Editing a nanobody against a SnoaL-like protein

The target was a SnoaL-like protein from Edaphobacter: MLTNLLIIPTVKAAVEALQNVDRDAWNRLFTPKAVLYDDGSPRDLKRFTQESFGRERFICIDRVANNGFYIEGDFRSDESGTFRAYFNFELNDSGRIVRLDIGKVEDVA

The starting nanobody, numbered sequentially rather than by an antibody scheme, was: QVQLVESGGGLVQAGGSLRLSCAASGRIVSILVFGWFRQAPGKERESVAAISRSGGSTHYADSVKGRFTISRDNSKNTVYLQMNSLKPEDTAVYYCAAGFSLKALLTGGVGYWGQGTQVTVSS

The two are predicted to dock like this:
């Protein structure tokens, strides 16, 4: 199962929303001021959701770190093909996402 | 989550050498990319050097290339900056930094910062 390593409820819900193209479920997980960094550059979260949902997805998630807040696996983009990606989630005390860092895992060799 | 503690700063004469160390602690240190940044008074903080998760790839600012060497010892969770042929313009506070990729680190997506260590190069 794709999400069987995911032990943090918010992280699991975020991945499930992405995989099921459920934009409403995804949006409810973030605080209004949440920020997204893509390969270290600020990226608009609403635009990410518009551009990525239905077009990008995890194929597997096989590495989890950061007490469950960091995930890594093979990621497929309709535009870019398959590459190894990371997502790192920072949550507030209520369990909502305040910062998401995503990007390509560069040092696979 | 991650703590970064720099050491090894100090006062050194131009032409001299200094070795900075960054002790990293936390659960995710092994998945992080590390770098050194510096900030002189009145200037923007700038990237100096960065090193990949495995240590197999490095990046240097043009102003330090050939003089500075970044390295990491993953068994000790420590990152080093060997600074040779120091110049007065190298005077700055040096910060250890960590992120999730070299691109992220170099473009300002730094997840973790140290407190900094002062390096002063006198003429």
């Amino acid at each position: 199962m794709l999400t069987n390593l995911l032990i943090i409820p918010t992280v699991k819900a975020a991945v499930e929303a992405l995989q099921n193209v459920d934009r409403d479920a995804w949006n409810r997980l973030f605080t209004p001021k949440a920020v997204l960094y893509d390969d270290g550059s600020p990226r608009d979260l609403k635009r990410f959701t518009q551009e990525s949902f239905g077009r990008e997805r995890f194929i597997c998630i096989d590495r989890v770190a950061n007490n469950g807040f960091y995930i890594e696996g093979d990621f497929r983009s309709d535009e870019s093909g398959t590459f190894r990606a990371y997502f790192n989630f920072e949550l507030n005390d209520s369990g909502r996402i305040v910062r998401l860092d995503i990007g390509k895992v560069e040092d696979v060799a | 989550q991650v703590q970064l503690v720099e050491s090894g700063g100090g006062l050194v004469q131009a032409g001299g050498s200094l070795r900075l160390s960054c002790a990293a602690s936390g659960r995710i240190v092994s998945i992080l990319v590390f770098g050194w940044f510096r900030q002189a008074p009145g200037k923007e903080r700038e990237s100096v050097a960065a090193i990949s998760r495995s240590g197999g790839s490095t990046h240097y600012a043009d102003s330090v290339k050939g003089r500075f060497t970044i390295s990491r010892d993953n068994s000790k969770n420590t990152v080093y900056l060997q600074m040779n042929s120091l110049k007065p313009e190298d005077t700055a506070v040096y910060y250890c930094a960590a992120g999730f990729s070299l691109k992220a680190l170099l473009t300002g997506g730094v997840g973790y910062w140290g407190q900094g260590t002062q390096v002063t190069v006198s003429s």

All structures, and the effect of every edit, were inferred from computational prediction rather than measured.

The first variant made the edit S101→T in CDR3, where the serine lay against the target's E106. This was expected to reduce affinity, and the complex no longer had a reliable predicted arrangement. Threonine keeps the hydroxyl but adds a methyl branch near the backbone, which may have been awkward in the loop as it then stood.

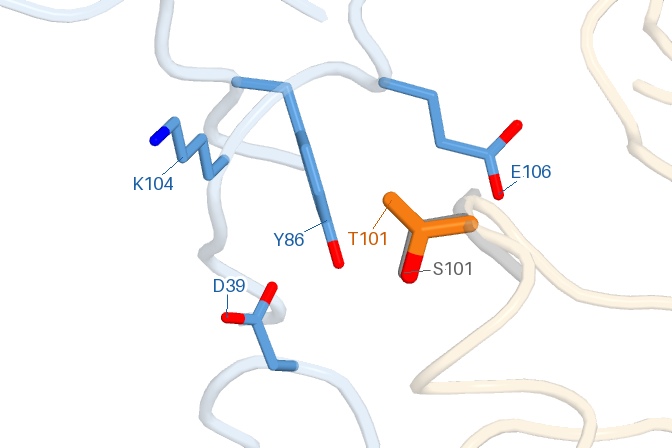
The S101→T edit near the target's D39, Y86, K104 and E106, with the old side chain gray, the new one orange and target residues blue. Dashes in these pictures mark polar contacts in a single prediction; the discussion ignores those that don't recur across predictions.

Next came S30→G in CDR1, at a serine with no consistent target contact. Predicted affinity fell, and the nanobody's placement became uncertain. No lost contact explained this, though glycine's flexibility may have loosened the loop.

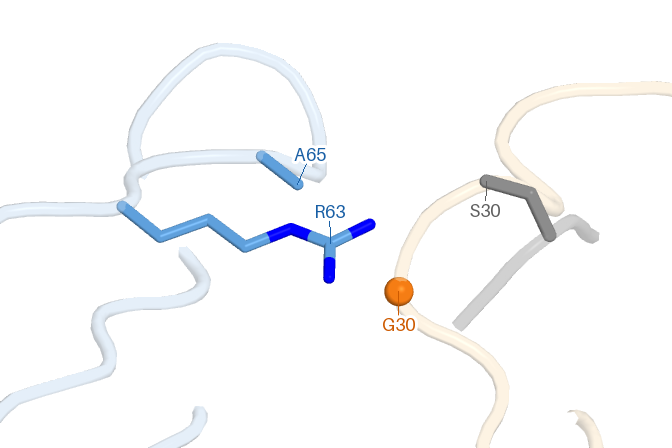
The S30→G variant overlaid on the earlier pose, beside the target's R63 and A65.

The edit I31→V shortened a CDR1 side chain that rested on the target's Y70. It was expected to enhance affinity, and the variant became the running best. Valine still packed against Y70, so the smaller hydrophobic group perhaps fitted the aromatic ring more comfortably.

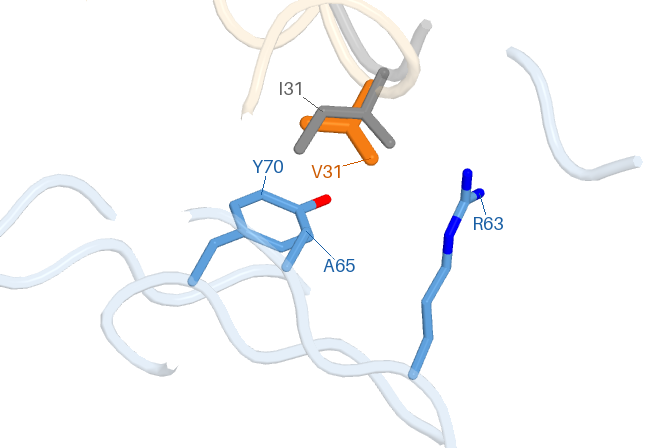
The I31→V edit with the target's R63, A65 and Y70.

In CDR2, S52→F replaced a serine that both touched and hydrogen-bonded to the target's D107. The expected result was a large reduction in affinity, with no convincing model of the complex. Phenylalanine cannot donate that hydrogen bond, and its ring probably needed more room than was available.

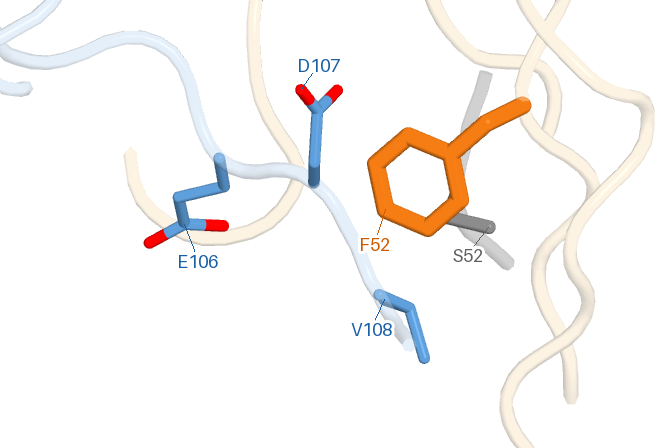
The S52→F edit with the target's E106, D107 and V108.

The edit L102→G removed a CDR3 side chain from a residue that bonded to the target's E106 through its backbone. This variant was expected to enhance affinity and took over as the running best. G102 made a backbone-to-backbone hydrogen bond with E106, and the nanobody's T107 and V110 settled against the target's G40. Meanwhile, the nanobody's S54 lost its bonds to the target's D107, and its K103 lost a backbone bond to E106. Glycine may have let CDR3 seat itself better, outweighing those losses.

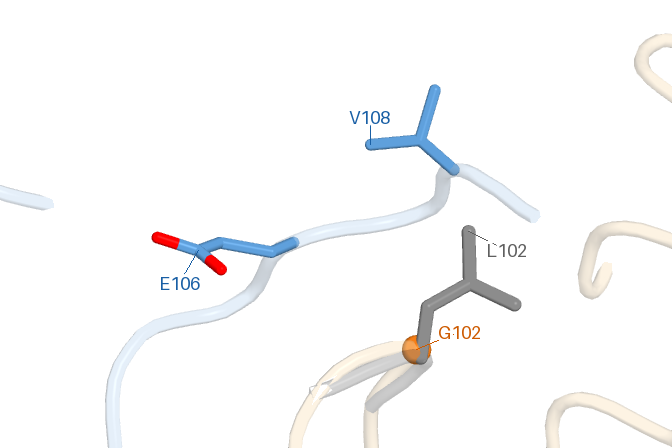
The L102→G edit with the target's E106 and V108.

With S101→F, an aromatic ring took the place of the CDR3 serine next to the target's E106. Affinity was expected to drop sharply, and no dependable pose emerged. A rigid, nonpolar ring was probably a poor match for a site lined by the target's charged D39, K104 and E106.

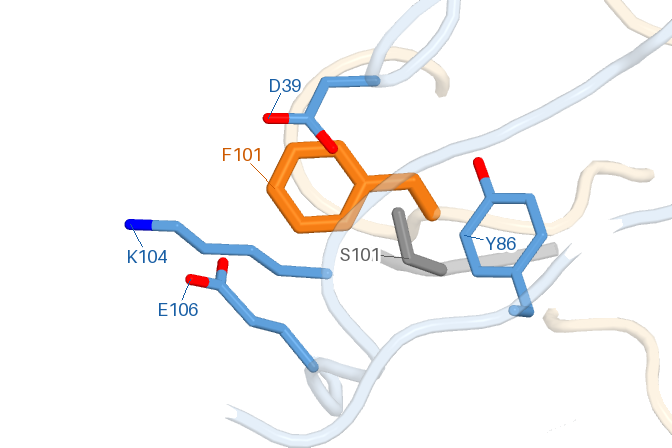
The S101→F edit among the target's D39, Y86, K104 and E106.

The edit T107→V altered a CDR3 threonine that hydrogen-bonded to the backbone of the target's D39 and touched G40. It was expected to reduce affinity. Valine held no lasting target contact, and the nanobody's K103 and V110 lost their packing on D39 and G40, respectively, although its R27 gained a bond to the target's N67. Because valine is nearly threonine's shape without the hydroxyl, that hydroxyl had probably helped anchor the loop.

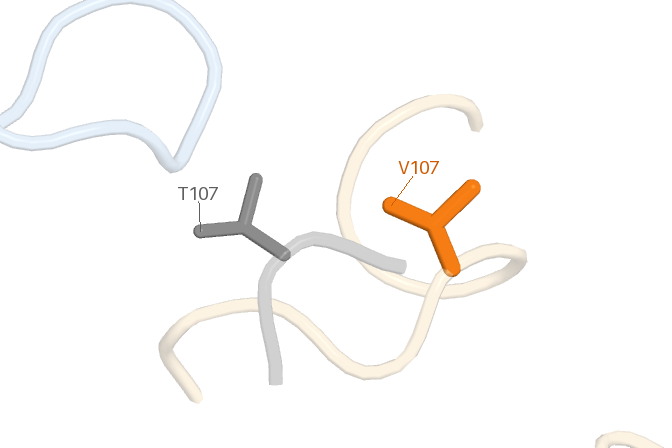
The T107→V edit, with the old nanobody overlaid on the new pose and no target residue near enough to be drawn.

One variant combined S52→Y and S54→H in CDR2 with G102→S in CDR3. In the running best, S52 lay against the target's D107, S54 had no regular partner, and G102 shared a backbone bond with the target's E106. Together the edits were expected to reduce affinity greatly, leaving the binding arrangement unresolved. Tyrosine at position 52 echoed the earlier phenylalanine, but the three effects could not be separated.

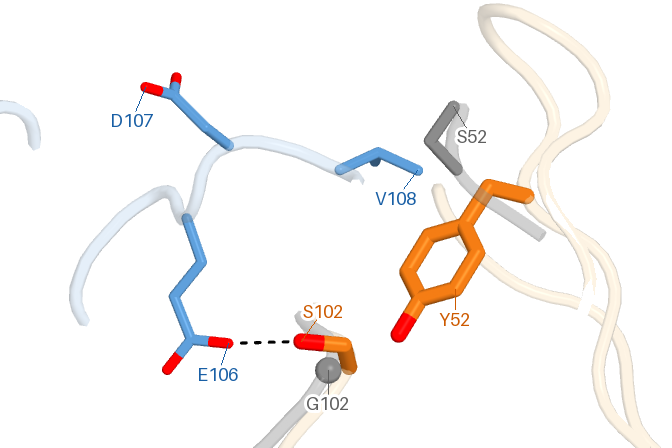
The S52→Y and G102→S edits with the target's E106, D107 and V108.

The edit K103→G removed a CDR3 lysine that packed against the target's D39. Lower affinity was predicted. The glycine only grazed the target's E106, and the nanobody's T107 and V110 came away from G40, while its Y112 gained a hydrogen bond to the target's E90. The lysine may have supported this stretch of CDR3 while supplying positive charge near an acidic loop.

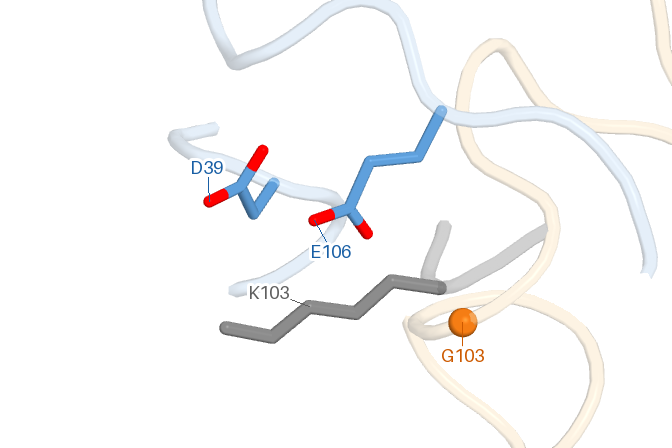
The K103→G edit with the target's D39 and E106.

Another variant joined V33→I in CDR1 with S52→R and H59→R in CDR2. V33 had brushed the target's E106 and D107, S52 had touched D107, and H59 had rested on the target's A109. A steep loss of affinity was expected, and the nanobody could not be placed with confidence. Arginine might seem a natural partner for D107, but all three edits added bulk along one target segment, and crowding may have outweighed any attraction.

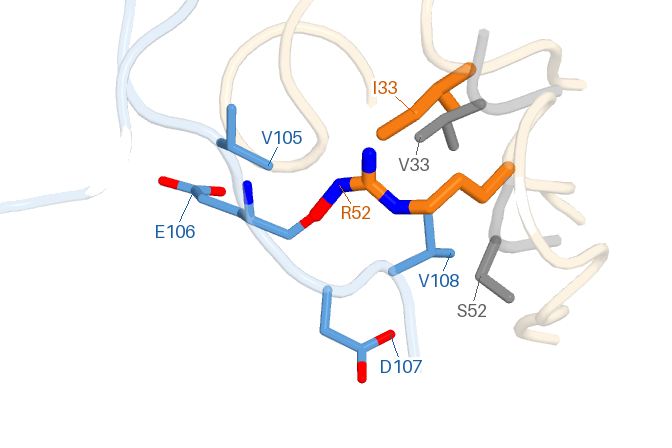
The S52→R and V33→I edits along the target's V105, E106, D107 and V108.

The edits R27→G in CDR1 and S101→K and V110→S in CDR3 were then made together. R27 had hydrogen-bonded to the target's N66 and packed on N66 and N67, while S101 had touched the target's E106. V110 had lain against the target's Y37 and G40, with a backbone bond to R99. This combination was expected to enhance affinity greatly, and it became the running best.

K101 formed salt bridges with the target's D39 and E106, packed on D39 and Y86, and hydrogen-bonded to the backbone of the target's K104. S110 kept valine's contacts and added a bond to the G40 backbone, whereas G27 only skimmed the target's A65 and N66. Among other shifts, the nanobody's S30 gained a bond to the target's R63 and its S52 regained one to D107, while its R53 lost one to Y70. Better polar pairing was a plausible cause, but no single edit could be credited.

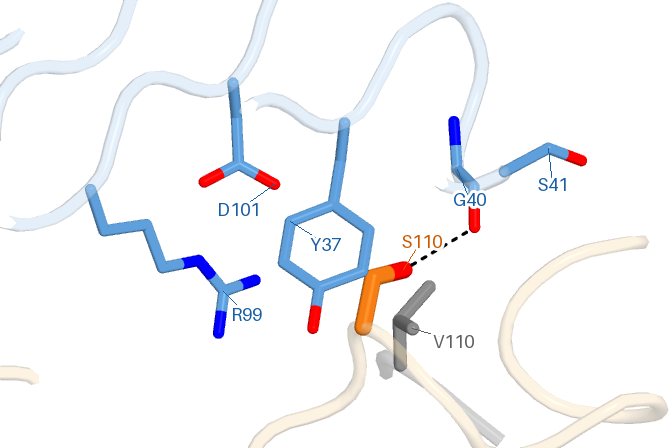
The V110→S edit with the target's Y37, G40, S41, R99 and D101.

The edit K101→T exchanged the CDR3 lysine bridging the target's D39 and E106 for a short polar residue. Affinity was expected to stay about the same, and the running best kept its lysine. Threonine hydrogen-bonded to D39 and packed on the target's Y86, and the nanobody's R53 recovered its bond to Y70. The salt bridges therefore seemed replaceable. Threonine here had been unfavorable in the starting design, so its effect apparently depended on the edits made since.

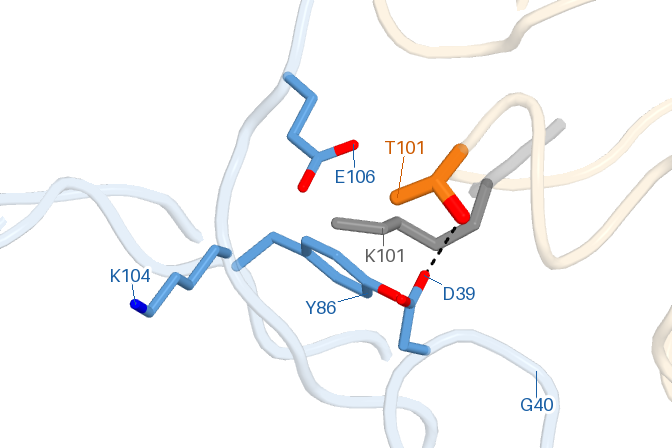
The K101→T edit with the target's D39, G40, Y86, K104 and E106.

In CDR1, I28→S replaced an isoleucine resting against the target's N66. An enhancement in affinity was expected, making this variant the running best. Serine still touched N66, and a small polar group may suit that amide better than a hydrocarbon does. The nanobody's A50 and S57 gained packing on the target's A109 and V108, respectively, and its R53 bonded to Y70. Some packing by its S52, R53 and K101 was lost, so a broader adjustment may also have contributed.

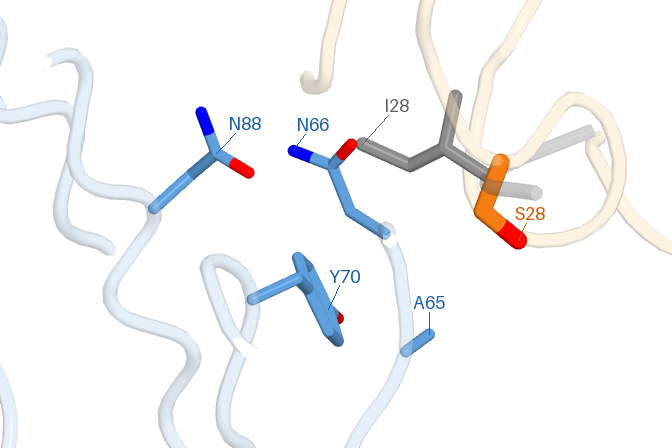
The I28→S edit with the target's A65, N66, Y70 and N88.

The edit S52→I changed the CDR2 serine that now hydrogen-bonded to the target's D107 and touched D107 and V108. It was expected to reduce affinity severely, and the prediction gave no trustworthy pose. Although isoleucine might have complemented V108, it removed the hydroxyl and added branched bulk where space seemed scarce.

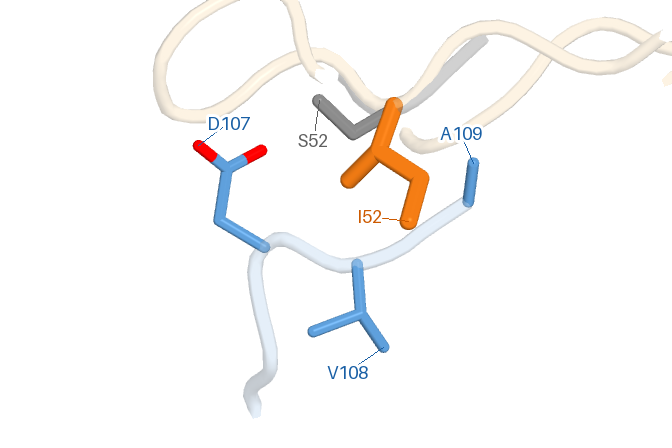
The S52→I variant overlaid on the earlier pose, beside the target's D107, V108 and A109.

A further variant paired G27→R and S30→R in CDR1 with G108→Y in CDR3. G27 had lightly touched the target's N66, S30 had hydrogen-bonded to R63, and G108 had grazed the target's Y37, G40, S41 and P42. These edits were expected to reduce affinity. R27 packed on the target's N66 and F69, and Y108 on P42, but R30 found no stable partner and the nanobody's Y112 lost its packing on R99. Trading a bond to R63 for a nearby positive charge may have cost more than the new packing returned, though no edit was isolated.

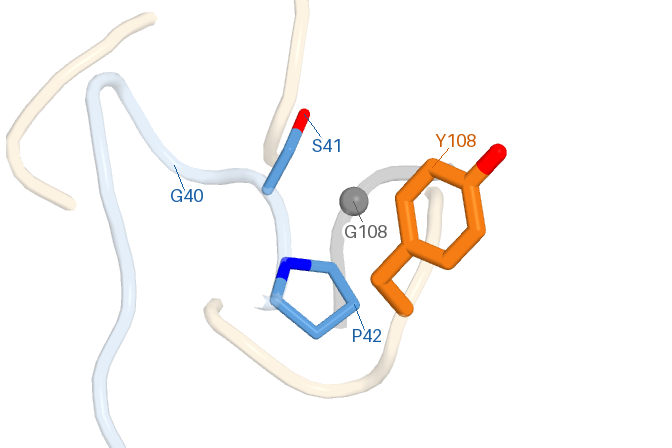
The G108→Y edit with the target's G40, S41 and P42.

The edit S52→D put a carboxylate in place of the CDR2 hydroxyl bonded to the target's D107, next to V108. A large reduction in affinity was expected. D52 sat close to the similarly charged D107, and the nanobody's R53 and S54 both lost their backbone bonds to that residue. Its A50 also left the target's A109, although its V33 gained contact with V108. Repulsion probably disturbed the hold of CDR2 on this segment.

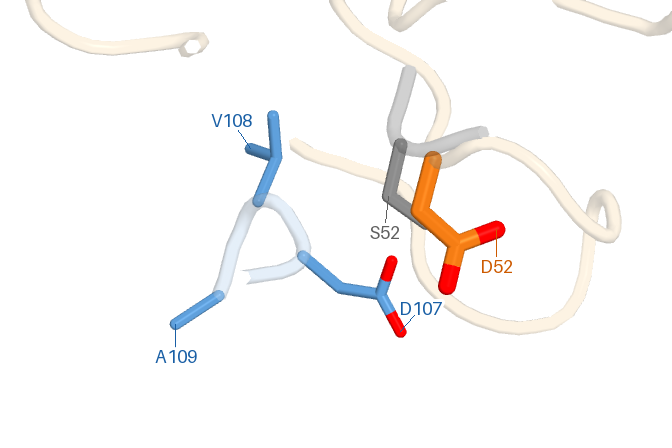
The S52→D edit with the target's D107, V108 and A109.

The best design overall carried R27→G, I28→S, I31→V, S101→K, L102→G and V110→S. It had a confidently predicted interface and was expected to have far higher affinity than the starting nanobody. Its sequence was: QVQLVESGGGLVQAGGSLRLSCAASGGSVSVLVFGWFRQAPGKERESVAAISRSGGSTHYADSVKGRFTISRDNSKNTVYLQMNSLKPEDTAVYYCAAGFKGKALLTGGSGYWGQGTQVTVSS

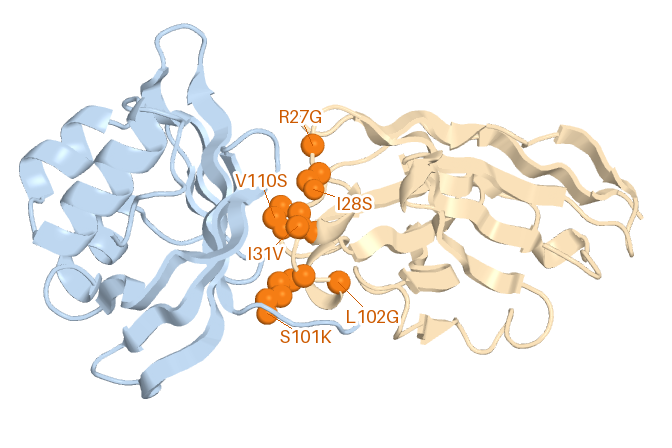
The final complex, with the target pale blue, the nanobody pale orange and side chains that differ from the start shown as orange spheres.

Against this target, the predictions favored a CDR2 that held the target's D107 through hydrogen bonds from S52, R53 and S54, with R53 also forming a salt bridge to the target's E72. Position 52 appeared to need a small, neutral hydrogen-bond donor, as every variant that placed something bulky or charged there fared far worse.

In CDR3, they favored a polar residue at 101, lysine or in the later setting threonine, facing the target's D39. Glycine was preferred at 102, lysine at 103 and a hydroxyl at 107, while S110 bonded to the target's G40 backbone. The nanobody's F100 packed on the target's Y70, Y86, N88 and D101, and its Y112 on E90 and R99, though neither was tested by an edit. In CDR1, modest side chains were favored: serine at 28 against the target's N66, serine at 30 toward R63, and valine at 31 on Y70.

The predictions argued against an aromatic ring at nanobody position 101, negative charge beside the target's D107, and glycine at nanobody positions 30 or 103. Overall, they favored well-placed polar groups and compact side chains over added bulk.